The target is the bacterial ribonuclease VapC: MSWLLDTCILSELARSQPNPHVLGWISGLPNEALFVSVLTLGEIRKEVEKLSQGTRKERLRLWLEHDLVHWFEGRILPVDQGVANQWGELLAMLGRTVPAIDSLLAATALHHGLQLVTRDEKDFAFPGLVVFNPWSFS

The starting design is a 71-residue helical minibinder: GSSSSSLLFLLLFLYYFLYKKGGPSREAAVDLRAMVDEALDDDDVDDDDKAAYRELRAKVDALIAKYDAAQ

Folding the sequences together gives this model.
């Protein structure tokens, strides 16, 4: 069983007192079961680049480019041709405008056969997508 | 604001990785401590954020102590 992490779970884990159900759930999983999209790396990079120039910003750039990448080695999923094809099929099937990041995450999960981990189940009601909400788990 | 909130997010995220993974080295935990201390000394960081940085500082101290005990 493998999981694609949405940004909201990363935000929860980055709280001083994360929700104990979320923390308990993710702490019980092997690292090899956890995947992220390259889009998530982009969101983290955005937060690093918002910082003032200096040694702290540069240390965090190195951490992002080396330590985080090594931790997820093989588990950072690109938006490649396969994901893009899945995304196009999904958008055509929906027939309405949806947020690009959400639909790209959904397409990534669908293409790789992963369960999407999110708090926002309503935002990810896409055909065929398996969604898991650890905030609701007891 | 946003610069302060971004740093807190990144440092808490880094702490989680060191905690969950057990960290690549004590050196990484010491670097995290230094970044938290810099934030605590920053007059532009508001009082609510400083409280969160103090909580993180305590967690990082415990992590460093864990590395020292394993030596």
């Amino acid at each position: 069983m493998s999981w694609l992490l949405d940004t909201c779970i990363l935000s929860e884990l980055a709280r001083s007192q994360p929700n104990p159900h979320v923390l308990g759930w993710i702490s019980g999983l092997p690292n090899e079961a956890l995947f992220v999209s390259v889009l998530t790396l982009g969101e983290i990079r955005k937060e690093v680049e918002k910082l003032s120039q200096g040694t702290r910003k540069e240390r965090l750039r190195l951490w992002l480019e080396h330590d985080l990448v090594h931790w997820f080695e093989g588990r950072i999923l690109p938006v490649d041709q396969g994901v893009a094809n899945q995304w196009g099929e999904l958008l055509a099937m929906l027939g309405r405008t949806v947020p690009a990041i959400d639909s790209l995450l959904a397409a990534t999960a669908l293409h790789h056969g992963l369960q999407l981990v999110t708090r926002d189940e309503k935002d990810f009601a896409f055909p065929g997508l398996v969604v898991f909400n650890p905030w609701s788990f007891s | 604001g946003s610069s302060s909130s971004s740093l807190l997010f990144l440092l808490l995220f880094l702490y989680y990785f060191l905690y969950k993974k057990g960290g690549p080295s004590r050196e990484a935990a010491v670097d995290l401590r230094a970044m938290v201390d810099e934030a605590l000394d920053d007059d532009d960081v508001d009082d609510d954020d400083k409280a969160a940085y103090r909580e993180l500082r305590a967690k990082v101290d415990a992590l460093i102590a864990k590395y020292d005990a394993a030596q």

The site is largely helical, with a hydrophobic floor that includes target Leu10, Ile44, Val48, Leu60, Trp63 and Trp71. Around it lie the charged target residues Glu47, Arg56 and Arg59 and a loop carrying target Ser16. Binder helix 1 covers the floor, helix 2 faces the arginines, and helix 3 reaches the loop.

All structures and binding outcomes here are computed, not measured. Each candidate is built on and compared with the best design so far, called the reference. Residues belong to the binder unless marked as the target's.

How do p.Ser2Asn, p.Phe13Tyr and p.Phe17Met fare together in helix 1?

Result: Predicted binding is weaker, and the starting design stays the reference. Ser2 has no stable partner, but Phe13 rests against target Leu10, Ile44, Trp63 and Leu68, and Phe17 against target Leu68, Trp71 and Phe72. The candidate cannot be placed reliably, so its contacts are unknown. Burying a hydroxyl or losing a ring could each be costly.

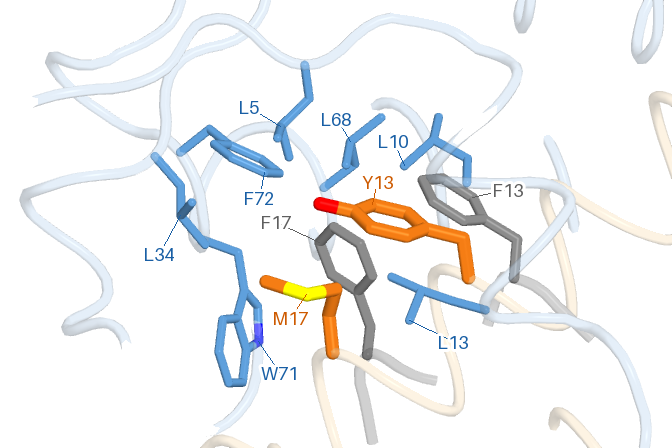
Substitutions p.Phe13Tyr and p.Phe17Met near target Leu10, Leu68 and Trp71, with old side chains gray, new ones orange and target residues blue. Here and below, any dashes link polar atoms that lie close in one sampled model; only those that persist from model to model count as bonds in the text.

What does p.Glu38Lys do in helix 2?

Result: Predicted affinity decreases. Glu38 forms a salt bridge with target Arg56. Lysine's placement is uncertain, but reversing the charge beside an arginine probably turns attraction into repulsion.

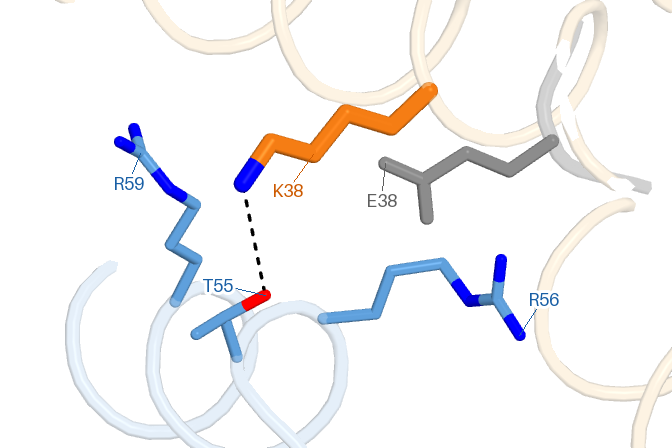
Substitution p.Glu38Lys beside target Arg56 and Arg59.

What happens when p.Phe9Tyr in helix 1 joins p.Glu55Lys and p.Lys59Leu in helix 3?

Result: The candidate underperforms in silico. Phe9 lies against target Ser11, Ala14 and Glu47, while Glu55 hydrogen-bonds to target Ser16 and Lys59 to that residue's backbone. Tyrosine adds a hydroxyl, lysine reverses a charge, and leucine's side chain cannot hydrogen-bond. Without a dependable model of the complex, the cause stays open.

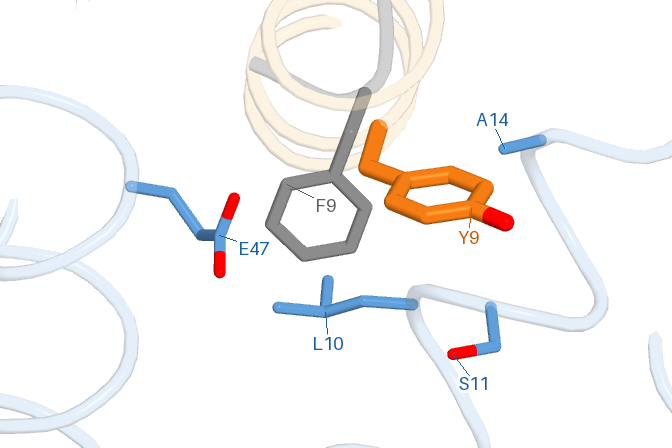
Substitution p.Phe9Tyr with target Ser11, Ala14 and Glu47.

How do p.Leu10Tyr, p.Lys21Arg and p.Glu38Asp compare with the reference?

Result: Together they score below it. Leu10 nestles among target Glu47, Val48, Leu51 and Leu60, and Lys21, in the loop after helix 1, leans on target Trp71. No clear binding arrangement emerges. Tyrosine may be too large or polar for the leucine's pocket, and the shorter aspartate may struggle to reach target Arg56.

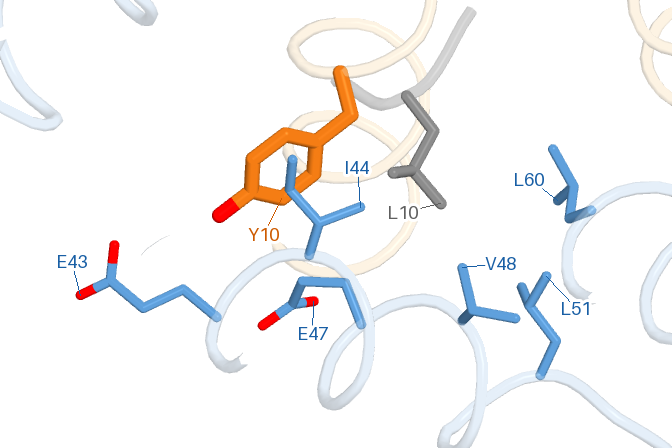
Substitution p.Leu10Tyr among target Glu47, Val48, Leu51 and Leu60.

What follows from p.Leu12Pro, p.Tyr16His and p.Asp31Glu?

Result: The set is predicted to diminish binding. Leu12 covers target Ala14, Arg15 and Ser16, Tyr16 meets target Leu13 and Leu23, and Asp31 in helix 2 grazes target Arg59. The new contacts are unresolved. Proline lacks a backbone amide hydrogen and may distort helix 1, while histidine offers less hydrophobic surface than tyrosine.

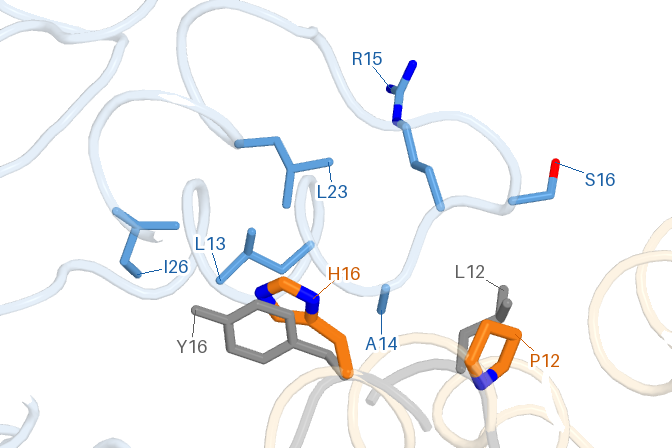
Substitutions p.Tyr16His and p.Leu12Pro, overlaid on the reference pose, near target Leu13, Ala14 and Leu23.

What is the effect of p.Ala34Asp in helix 2?

Result: Predicted affinity increases, and this candidate becomes the reference. Ala34 has no consistent contact, whereas Asp34 just brushes target Arg59. So light a touch explains little, but charges attract over a distance, and another carboxylate plausibly suits this arginine-bearing edge.

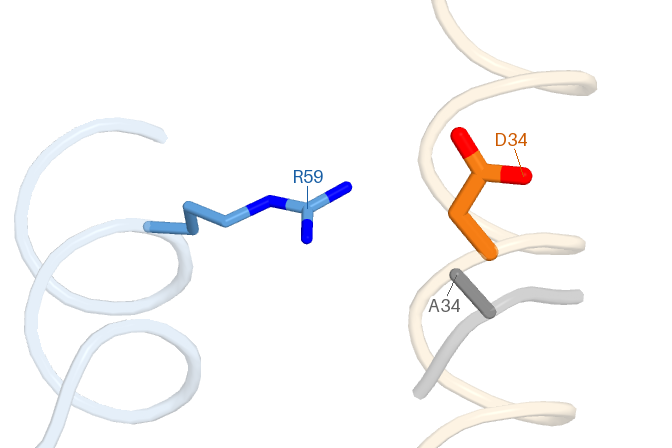
Substitution p.Ala34Asp beside target Arg59.

And p.Met35Ala, one position along?

Result: Predicted binding is much weaker. Met35 lies against target Arg56, Arg59 and Leu60, where its long, flexible side chain can cover both the leucine and the arginines' hydrocarbon stems. The candidate's position is uncertain, but alanine is probably too short to supply that packing.

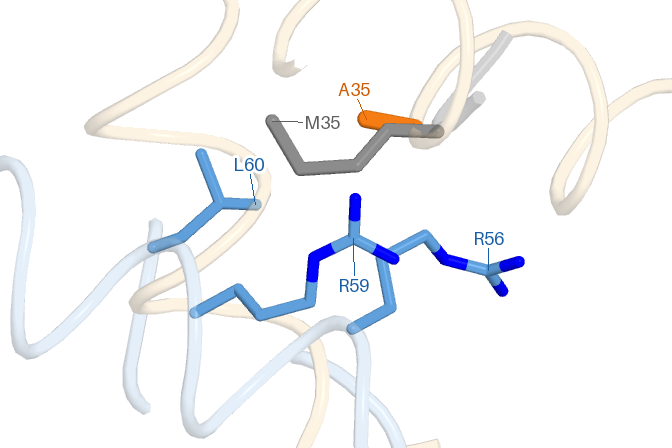
Substitution p.Met35Ala, overlaid on the reference pose, with target Arg56, Arg59 and Leu60.

What do p.Ser6Arg, p.Asp31Ile and p.Asp34Trp do in combination?

Result: The candidate scores far below the reference. There, Ser6 in helix 1 hydrogen-bonds to target Glu47, Asp31 now forms a salt bridge with target Arg59, and Asp34 skims the same arginine. The altered complex cannot be modelled with confidence. Trading both carboxylates for bulky hydrophobic groups is a plausible cause, though no substitution is isolated.

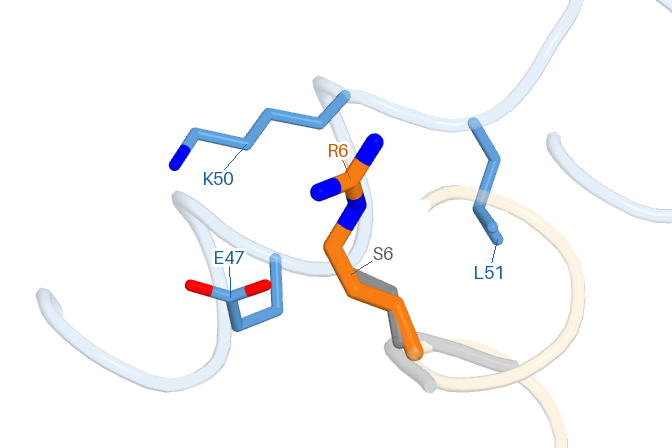
Substitution p.Ser6Arg near target Glu47, Lys50 and Leu51.

How does the design respond to p.Leu10Met, p.Tyr16Ile and p.Glu38Gln?

Result: Predicted affinity decreases sharply. In the reference, Leu10 fills its pocket by target Val48, Tyr16 touches target Leu13 and Ile26, and Glu38 pairs with target Arg59. The substitutions reshape the pocket residue, remove a ring and neutralize a charge. With no trustworthy placement, any of these could be responsible.

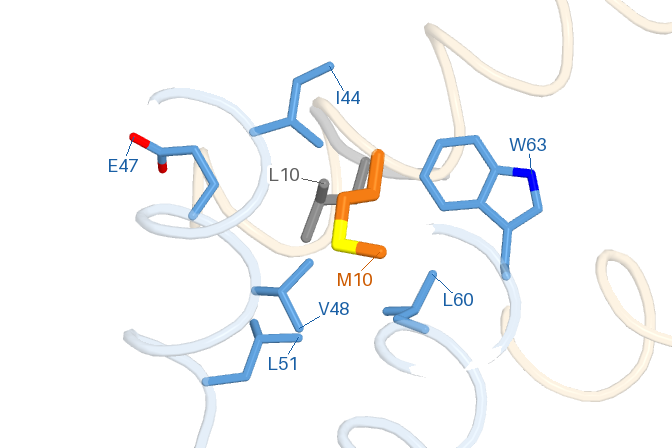
Substitution p.Leu10Met, overlaid on the reference pose, among target Val48, Leu51 and Leu60.

What comes of p.Leu12Asn, p.Phe13Leu and p.Leu14Tyr, consecutive in helix 1?

Result: Predicted binding is much stronger, and all three enter the reference. Asn12 gives up leucine's packing with target Arg15 and Ser16 but hydrogen-bonds to the backbone of target Ala14. Leu13 keeps target Leu10, Ile44 and Trp63 while exchanging target Leu68 for Ala14. Tyr14, like the leucine before it, rests on target Trp63.

Elsewhere, Phe17 gains target Leu10 and Lys20 gains target Trp71. A smaller residue at 13 and a polar anchor at 12 may let the helix seat better, but the credit belongs to the set.

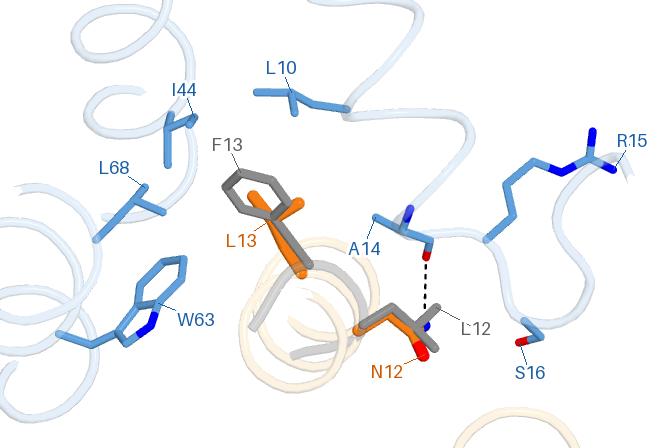
Substitutions p.Phe13Leu and p.Leu12Asn with target Leu10, Ala14, Ile44 and Trp63.

Where do p.Ser3Asn, p.Leu13Phe and p.Glu55Leu leave the design?

Result: It underperforms in silico. Asn3 loses serine's faint touch on target Lys50 and Leu51. Phe13 regains target Leu68 but loses target Ala14, and Phe17 parts from target Leu10. Leu55 still meets target Ser16 and Gln17, without glutamate's hydrogen bond to the latter. This fits a preference for leucine at 13, although the missing bond may also matter.

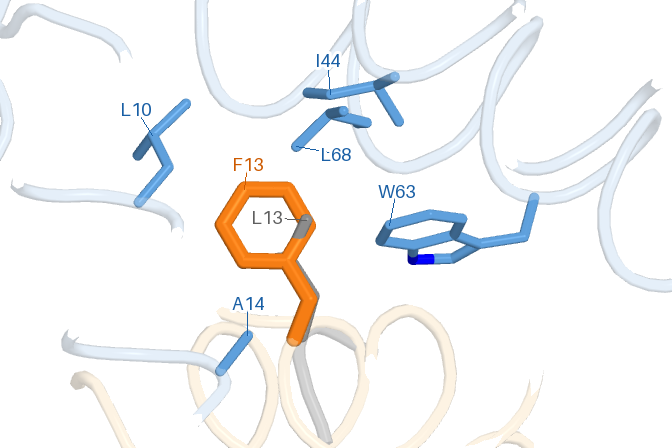
Substitution p.Leu13Phe among target Leu10, Ala14, Trp63 and Leu68.

What about p.Ser6Arg with p.Tyr16Phe and p.Asp31Asn?

Result: The candidate outperforms the reference in silico and replaces it. Arg6 turns serine's hydrogen bond with target Glu47 into a salt bridge and lies along target Lys50 and Leu51, despite the lysine's like charge. Phe16 keeps target Leu13 and adds target Ile26, nonpolar partners suited to a ring without a hydroxyl. Asn31, like the aspartate, only grazes target Arg59.

Asp42 takes over from Glu38 in a salt bridge to target Arg56, Lys20 gains target Ser27 and Asn31, and Phe9 loses target Glu47. Arg6 also appeared with p.Asp31Ile and p.Asp34Trp, so that earlier drop probably reflects its companions or the different background.

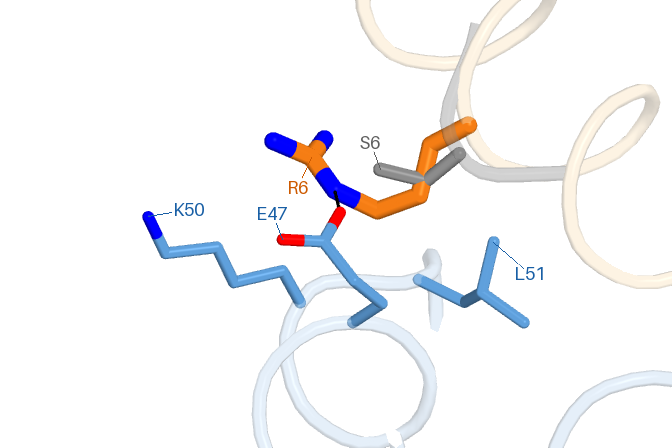
Substitution p.Ser6Arg alongside target Glu47, Lys50 and Leu51.

What does p.Lys59Asn do alone in helix 3?

Result: Predicted affinity is about the same, and the reference keeps Lys59. The shorter asparagine loses the hydrogen bond to the backbone of target Ser16 and finds no lasting replacement. That bond therefore appears to contribute little, perhaps because water serves equally well.

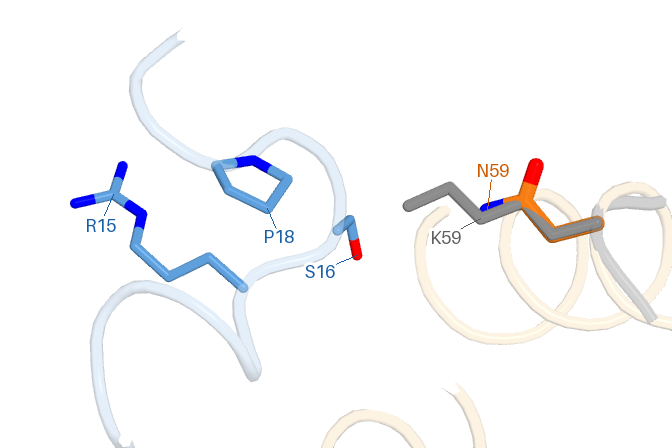
Substitution p.Lys59Asn near target Arg15, Ser16 and Pro18.

How does p.Lys21Phe fare in the loop after helix 1?

Result: It scores about level with the reference and is not carried forward. Phenylalanine exchanges lysine's contact with target Trp71 for target Asn31, Leu34 and Phe72. Nearby, Leu18 gains target Trp71 and Phe17 gains target Trp63, but Phe17 loses a backbone hydrogen bond to target Trp71, and Lys20 loses some packing. The gains and losses may cancel.

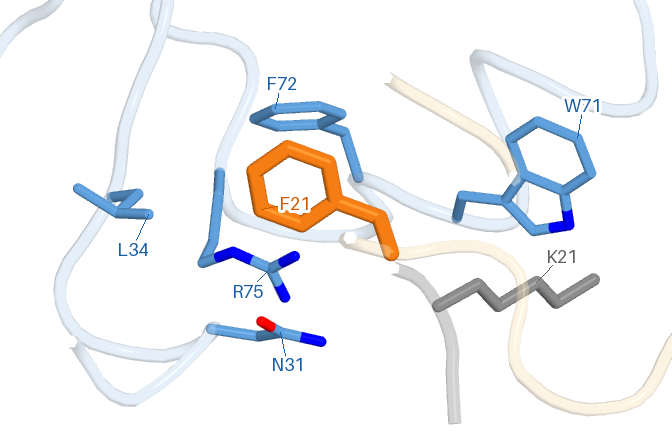
Substitution p.Lys21Phe with target Asn31, Leu34, Trp71 and Phe72.

What is the effect of p.Phe9Val in helix 1?

Result: Predicted binding is essentially unchanged, so Phe9 stays. Its ring covers target Ser11 and Ala14, whereas valine scarcely reaches the alanine. Ser3 gains a hydrogen bond to target Ser52, while Met35 and Glu55 lose packing with target Leu60 and Gln17, respectively. The ring seems dispensable here.

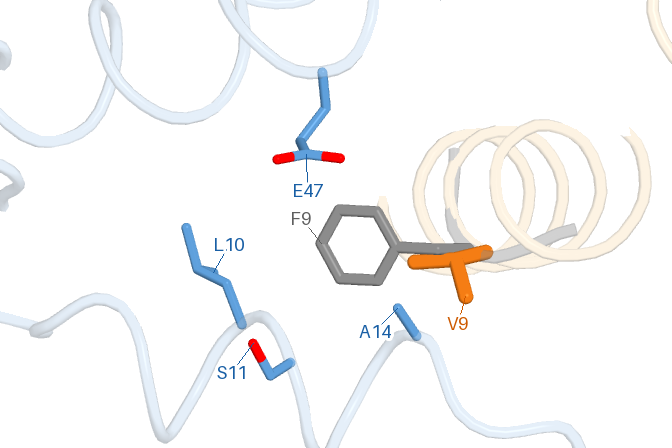
Substitution p.Phe9Val beside target Ser11 and Ala14.

What happens with p.Phe9Asn, p.Lys20Gly and p.Glu55Asn?

Result: They are predicted to diminish binding. Lys20, at the end of helix 1, lies against target Ile26, Ser27 and Trp71 and hydrogen-bonds to target Asn31 and the backbone of target Leu29. Glycine keeps none of this. Asn55 loses target Gln17, and Asn9 only skims target Ala14, although Asn12 gains a hydrogen bond to target Ser16. Since position 9 tolerates valine, positions 20 and 55 are likelier causes, but polar Asn9 is not cleared.

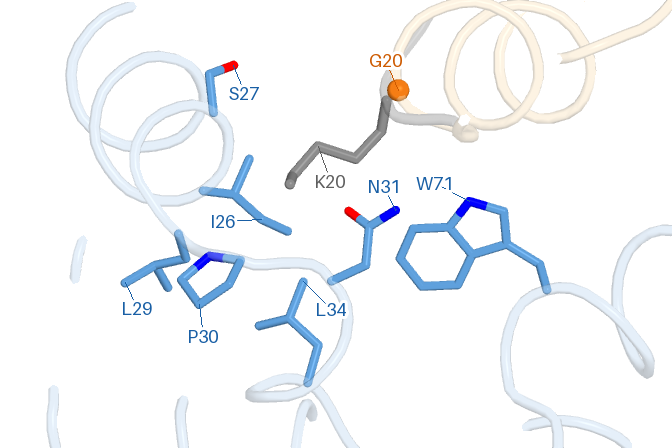
Substitution p.Lys20Gly near target Ile26, Ser27, Leu29, Asn31 and Trp71.

What does p.Leu10Trp do in helix 1?

Result: Predicted affinity decreases greatly, and the reference stands. Tryptophan retains leucine's partners and adds target Ile44. However, Arg6 loses its packing and salt bridge with target Glu47, and Leu7 leaves target Leu51. The large ring probably wedges this end of the helix away, at a cost that a new hydrogen bond from Asn12 to target Ser16 does not offset.

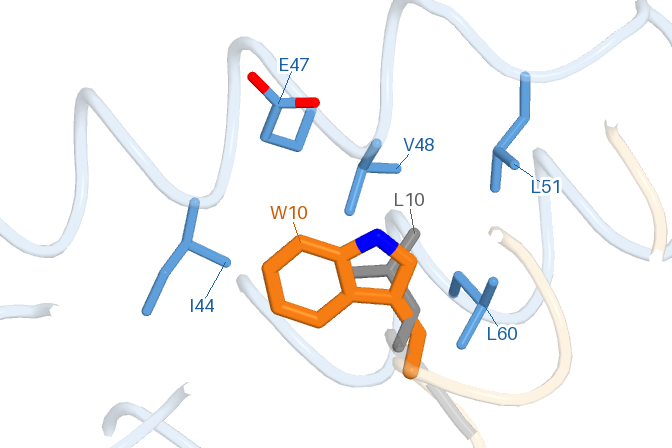
Substitution p.Leu10Trp among target Ile44, Glu47, Val48, Leu51 and Leu60.

The best design overall scores far above the start and has a confidently predicted interface. It carries p.Ser6Arg, p.Leu12Asn, p.Phe13Leu, p.Leu14Tyr, p.Tyr16Phe, p.Asp31Asn and p.Ala34Asp.

Its sequence is: GSSSSRLLFLLNLYYFFLYKKGGPSREAAVNLRDMVDEALDDDDVDDDDKAAYRELRAKVDALIAKYDAAQ

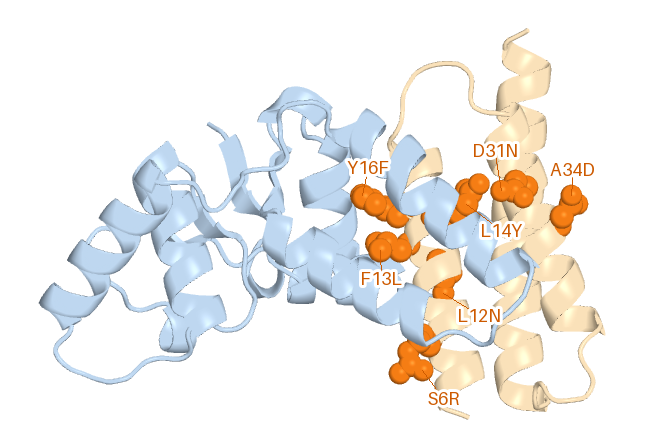
The whole final complex, with the target pale blue, the binder pale orange and side chains that differ from the start as orange spheres.

The predictions favor a helix 1 that fits the hydrophobic floor closely, with leucines at 10 and 13 and aromatic rings at 14, 16 and 17. Polar anchors border this face: Arg6 for target Glu47, Asn12 for the backbone of target Ala14, and Lys20 for target Leu29 and Asn31. Most of these preferences rest on grouped substitutions, as does the case for a hydrogen-bonding Glu55.

On helix 2, single substitutions favor a long hydrophobic side chain at 35 and acids at 34 and 38, facing target Arg56 and Arg59. Positions 9, 21 and 59 each tolerate the single substitution tried there. The predictions argue against a bulky ring at 10, alanine at 35 and positive charge at 38, and more tentatively against proline within helix 1, glycine at 20 and hydrophobic replacements at 31 and 34.